# A minibinder for a Mucilaginibacter anaerobic regulatory protein

Our target was an anaerobic regulatory protein from Mucilaginibacter.

Target sequence: MKTLELAIAKHPFFDDLPEEDIRSIAGQANIVNFKEGDVLFKEGDDADKFYLIIKGKVALETYTPGRGVINIQTVEDGEMLGWSWLVAPYKYRFAAKVITKTEMIVINGTQLRADCEKKPVLGYEMMKRMVRAIALRLEQTRLMLMDIYGKRYKKIDHGGYYL

Starting binder: LNLSDEQLQEIHNLMTEFQIVVGKVMYDYEHRDELTDEDFAEFDANIIRILDLYDQILDIIRRGM

Computed backbone of the complex, before any changes:
């Protein structure tokens, strides 16, 4: 198995993906190293790349009235850097800025989307993995909010969604 | 898992708002010594909004299962 295929196979996002699909993805991917301060994309840019962090940290940022530019998520080892490449209108919703030296798998998102459309089994596997990543982020955020508010905010009646 | 394109777009839009409101809450928490009572009312409303968005996103995902 080639170095790129091995890196894809080892990444948590692609866990248990069939070897045939790993080879297909590798044909449209590269391993790229980025330095602190690199800007990967800006809000509104065409979402033509799918980024996955092997090791490092990337900030997703957006401008807000009254607060200025805020960090809306820090993306770390083994995580995907958004999923706008898969969903119309295929535009990045945030800016992405490299926080520390970061090694990434970078995939042609336009071609990967086309492949998912042609290969329903691959499309299903990618959608399943994307949904799992979304669910994990949702749960992590809920836990973080509870840490901020302690047991006091656990008693706010929100229909038992967290309990 | 069977999500339509329209459902994926809806999740994407809801998740975008979710991420923004979380960012605002984290920013306000970091600057909490500077917040007025009105600012804390917004902070609490934003937390409620995050929980509502959480539920809406999960509801769409569950319908696709």

Every structure and binding outcome here came from computation rather than experiment.

## The middle of the binder's first helix

We began with p.Met15Glu and p.Thr16Tyr. The binder's Met15 lay against the target's Trp83 and Leu138, while Thr16 touched Phe94 and hydrogen-bonded to Arg93. The pair rendered the binder far less potent in the prediction, so we kept the parent. The variant could not be placed reliably on the target. Burying a charge or crowding in a large ring could each explain that.

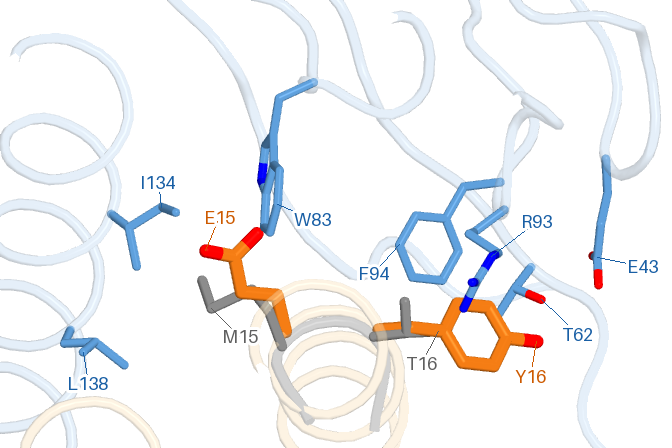
Changes p.Met15Glu and p.Thr16Tyr laid onto the parent's pose near target Trp83, Arg93, Phe94 and Leu138, with old side chains gray, new ones orange and target residues blue. Only one of the repeated predictions is pictured each time, with dashes for its possible hydrogen bonds; the discussion ignores those that don't recur across predictions.

Next came p.Thr16Val, at that same Arg93 and Phe94 patch, and p.Tyr29Asn, where tyrosine rested on the target's Ile148. This variant's predicted grip was tighter, and it became the parent. Val16 gave up the hydrogen bond but kept both neighbours, and Asn29 still reached Ile148. A small nonpolar residue may suit Phe94, although we cannot separate the two changes.

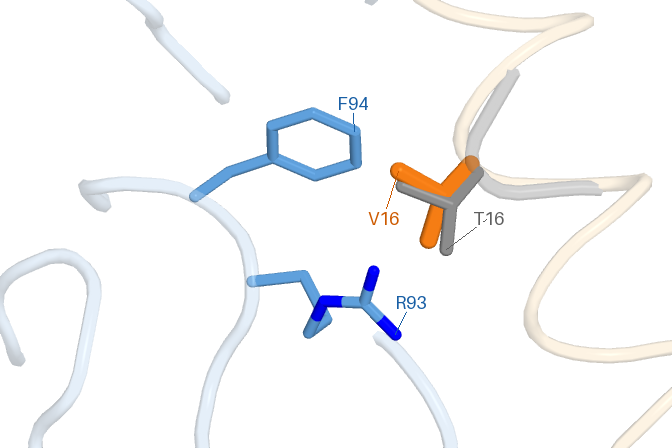
Change p.Thr16Val beside target Arg93 and Phe94.

## The target's Leu138 helix and the nearby strand

Now consider p.Phe18Lys and p.Leu51His. The binder's Phe18 met the target's Leu138 and Thr141, and Leu51 met Leu163. Predicted association was on par with the parent, which stayed. Lys18 kept both contacts and hydrogen-bonded to Thr141, whereas His51 had no stable partner. Gains and losses may have cancelled.

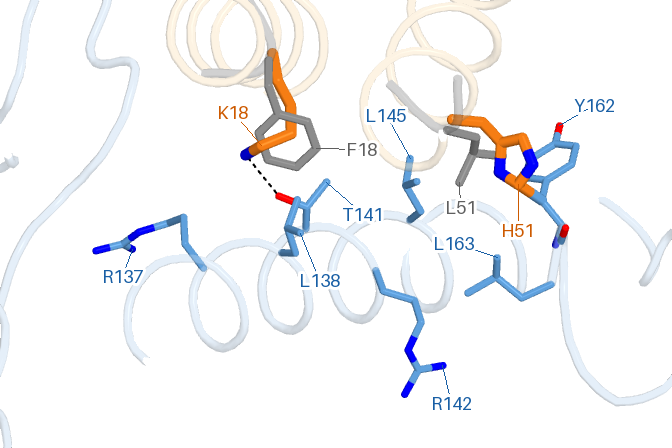
Changes p.Phe18Lys and p.Leu51His near target Leu138, Thr141 and Leu163.

Then came p.Gln19Tyr and p.Glu42Asp. The binder's Gln19 lay on the target's Ile72 and Phe94 and hydrogen-bonded to Gln73, while Glu42 formed a salt bridge with Arg67. Incorporating them reduced predicted affinity, and both were dropped. Asp42 kept the bridge. Tyr19 reached Arg137 but lost the hydrogen bond, and the binder's Asp44 lost a salt bridge to Arg152. The ring may have been too bulky for this spot.

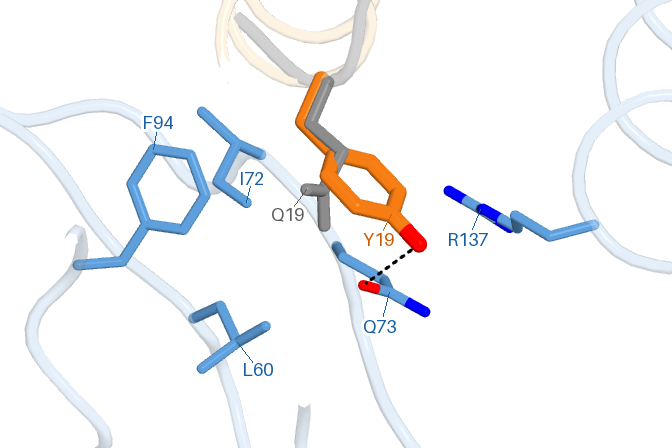
Change p.Gln19Tyr among target Ile72, Gln73, Phe94 and Arg137.

We returned to Phe18, on the target's Leu138 and Thr141, with p.Phe18His, alongside p.Tyr54Ala. The binder's Tyr54 touched Leu138 and Arg142 and hydrogen-bonded to Glu139. The pair made the binder superior to the parent in predicted binding, and both were carried forward. His18 kept its contacts, Ala54 retained only Leu138, and the binder's Ile47 gained Leu145. Perhaps less bulk let the helices settle together.

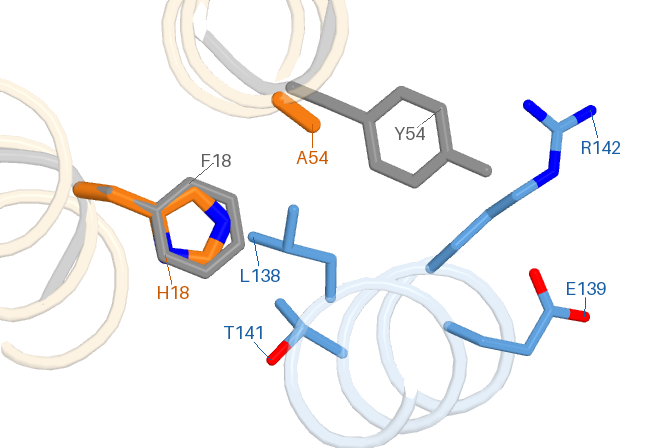
Changes p.Phe18His and p.Tyr54Ala facing target Leu138, Glu139, Thr141 and Arg142.

## Across both binder helices

The following variant combined p.Asp44Tyr and p.Leu58Tyr. The binder's Asp44 hydrogen-bonded to the target's Tyr153 and touched Tyr161, while Leu58 sat on Leu138. These rendered the binder far less potent by prediction and were discarded. Tyr44 found no lasting contact. Tyr58 stayed on Leu138, but Ala54 came off it. A lost polar anchor, crowding, or both could be responsible.

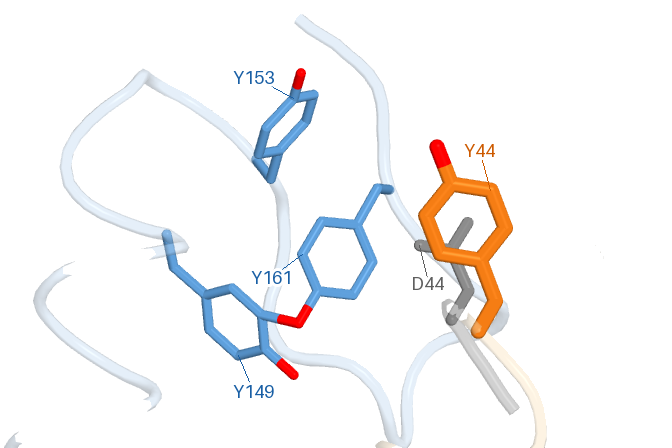
Change p.Asp44Tyr near target Tyr149, Tyr153 and Tyr161.

What about p.Gln19Gly with p.Met26Asn? Gln19 had its hold on the target's Ile72, Gln73 and Phe94, and Met26 spanned Met144 and Ile148. The modelled grip was no tighter or looser, so the parent stood. Gly19 only grazed Ile72, and Asn26 kept just Met144. The binder's Ile20 and Val22 picked up Ile72 and Met144 respectively, possibly compensating. The Gln73 hydrogen bond therefore looked dispensable.

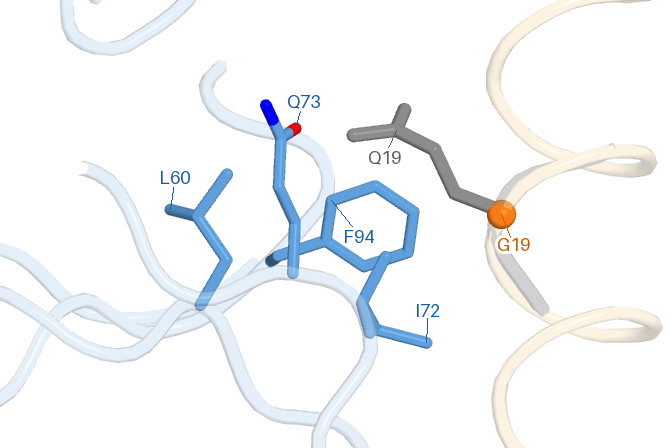
Change p.Gln19Gly beside target Ile72, Gln73 and Phe94.

Next were p.Ile20Ser and p.Asp44Phe. Ile20 rested on the target's Phe94, and Asp44 held Tyr153 and Tyr161. Predicted association was strongly disfavored relative to the parent, which we retained. Ser20 hardly reached Phe94. Phe44 lay against Tyr149 and Tyr153 without the hydrogen bond, suggesting that aromatic contact might be a poor substitute for it.

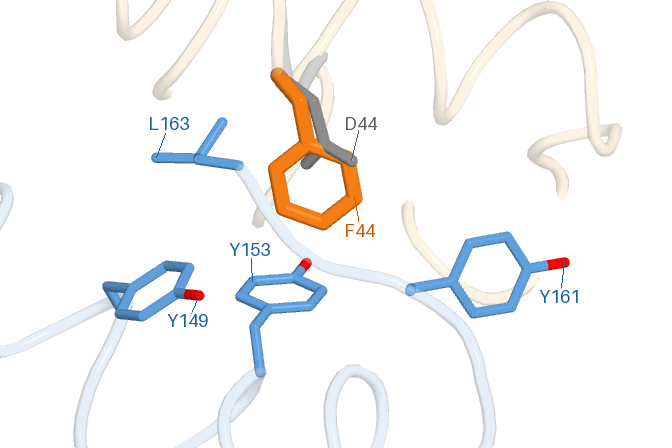
Change p.Asp44Phe among target Tyr149, Tyr153 and Tyr161.

In the second helix we tried p.Leu51Phe and p.Leu58Gln, whose leucines now touched the target's Leu145 and Leu138 respectively. Incorporating them left expected affinity about the same, and neither was kept. Phe51 added Arg142 and Gln58 stayed on Leu138, but the binder's Phe43 and Ile47 lost Ile148 and Leu145. Contacts seemed merely to have been traded.

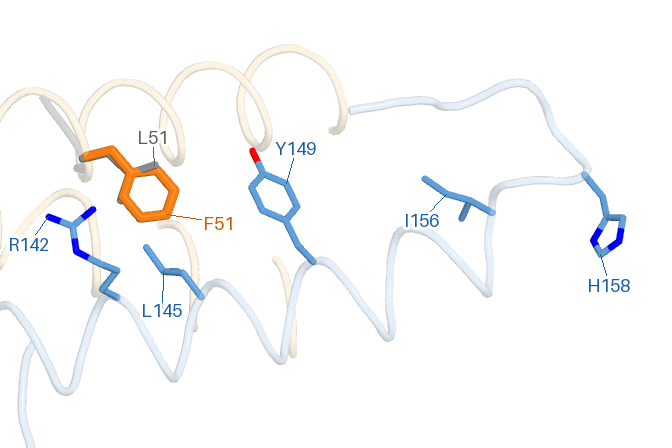
Change p.Leu51Phe near target Arg142 and Leu145.

Then take p.Lys24Ile and p.Ile48Ala. The binder's Lys24 touched the target's Thr64 and the like-charged Arg67, and Ile48 touched Tyr161. The pair presumably left binding on par with the parent, as modelled, so we moved on without it. Ile24 kept both neighbours without the repulsion, while Ala48 lost its contact. The effects may have been small or offsetting.

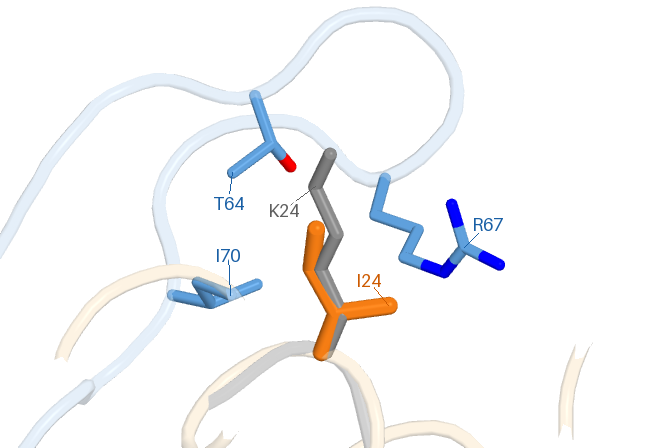
Change p.Lys24Ile beside target Thr64, Arg67 and Ile70.

We then paired p.Tyr27His with p.Asp44Asn. Tyr27 lay along the target's Arg67 and Ile70, and Asp44 again held Tyr153 and Tyr161. They rendered the binder far less potent in the model, and the parent remained. His27 preserved its contacts, but Asn44 only brushed Tyr149. Even this close mimic of aspartate lost the Tyr153 hydrogen bond, which points toward the carboxylate itself, though position 44 was never changed alone.

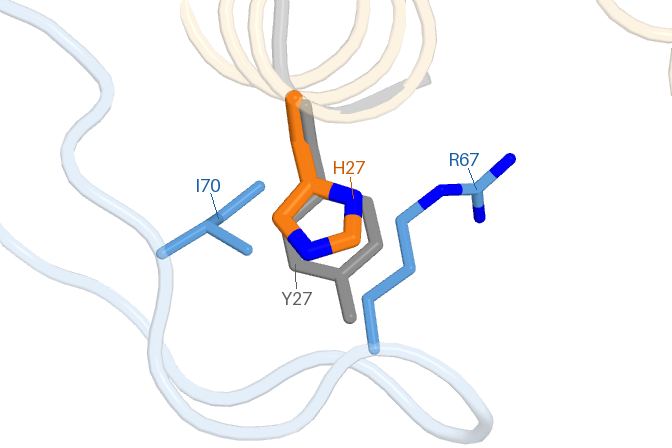
Change p.Tyr27His against target Arg67 and Ile70.

## The binder's amino-terminal end

Here we made p.Leu1Met and p.His12Tyr. Leu1 touched the target's Tyr124, Met127 and Val131. His12 sat among Trp83, Ser84, Val87 and Arg93, hydrogen-bonding to Ser84. The predicted grip was much as before, and we kept the parent. Both new residues preserved those contacts, and Met1 added a backbone hydrogen bond to Tyr124, while the binder's Asn13 lost its bond to Arg93. Similar side chains apparently did similar jobs.

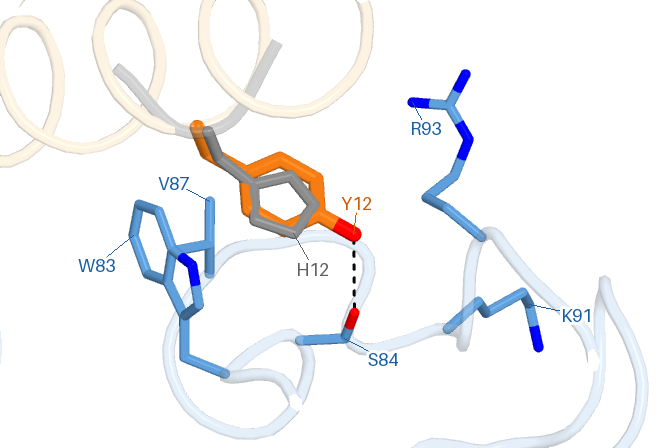
Change p.His12Tyr among target Trp83, Ser84, Val87 and Arg93.

Next came p.Leu3Ile and p.Val16Ile. Leu3 skimmed the target's Met127 and Val131, and Val16 covered Arg93 and Phe94. Computed association was on par with the parent, so neither was adopted. Ile3 skimmed only Val131, and Ile16 kept both partners. Position 16 seemed to have room for a slightly larger branched residue.

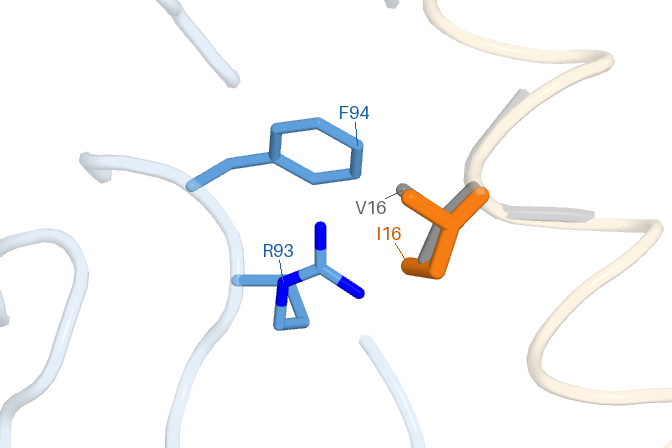
Change p.Val16Ile beside target Arg93 and Phe94.

With p.Leu8Val and p.Ile20Gly, we altered residues resting on the target's Met127 and Phe94 respectively. Incorporating them did not appreciably alter predicted affinity, and the parent stayed. Val8 still reached Met127, while Gly20 made only glancing contact with Ile72 and Phe94. That tolerance suggests Asp44 was the costlier loss when it was replaced alongside Ile20.

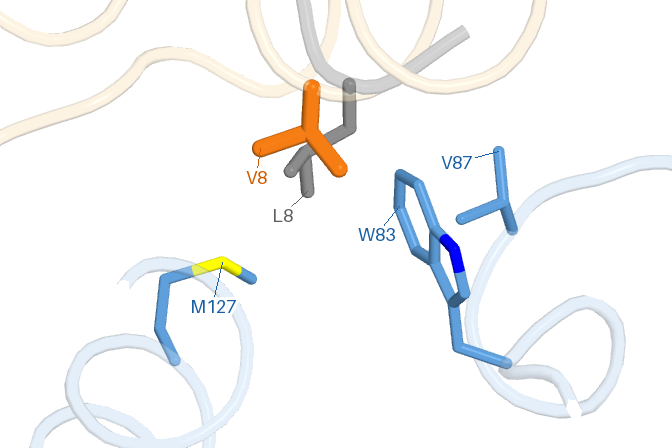
Change p.Leu8Val near target Trp83, Val87 and Met127.

## Around the target's Arg67 and Ile148

Now look at p.Asp28Tyr and p.Asn29Lys. The binder's Asp28 formed a salt bridge with the target's Arg67, and Asn29 touched Ile148. The pair made predicted binding inferior to the parent's and was set aside. Both new residues scarcely met those partners, and the binder's Lys24 came away from Thr64 and Arg67. The binder's Asp39 formed a new bridge to Arg67, apparently without making up the loss.

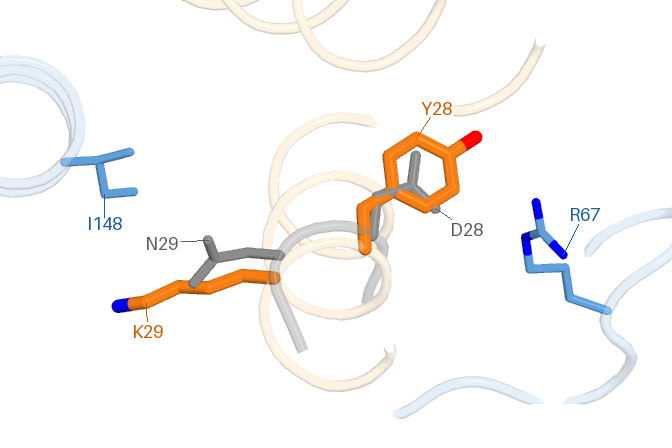
Changes p.Asp28Tyr and p.Asn29Lys near target Arg67 and Ile148.

We also tried p.Met26Ile and p.Asp28Trp. Met26 spanned the target's Met144 and Ile148, and Asp28 paired with Arg67. These rendered the binder less potent by prediction, leaving the parent in place. Ile26 kept only Met144, Trp28 hardly touched Arg67, and Lys24 again lost its contacts. Since asparagine at 26 had been tolerated, the broken salt bridge was the likelier cause.

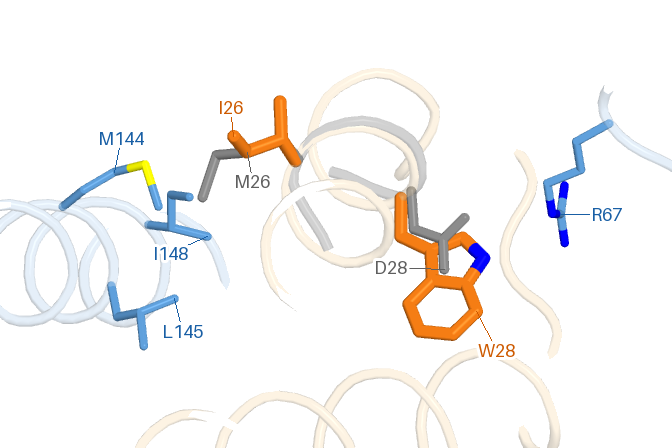
Changes p.Met26Ile and p.Asp28Trp near target Arg67, Met144 and Ile148.

## The whole interface

The best design carried p.Thr16Val, p.Phe18His, p.Tyr29Asn and p.Tyr54Ala. Its predicted binding was far better than the starting binder's, with a confidently modelled interface.

Final binder: LNLSDEQLQEIHNLMVEHQIVVGKVMYDNEHRDELTDEDFAEFDANIIRILDLADQILDIIRRGM

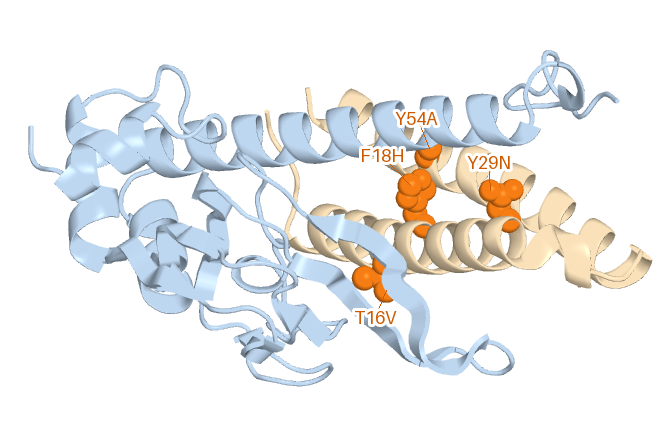
The final complex, with the target pale blue, the binder pale orange and side chains differing from the start as orange spheres.

So what did this target want? Remembering that every change came in a pair, the predictions favored aspartate at binder position 44, facing the target's Tyr153, and at 28, facing Arg67. They favored nonpolar cover for the target's Trp83, Leu138 and Leu145, supplied by binder residues such as Met15, Ile47 and Ile50. Valine or isoleucine suited position 16, over Arg93 and Phe94, and histidine at 18 with alanine at 54 suited the Leu138 helix. Binder positions 8, 20, 24, 48 and 51 appeared forgiving.

The predictions argued against replacing either aspartate, even with asparagine at 44. More tentatively, they argued against a charge at 15 and tyrosine at 16, 19 or 58.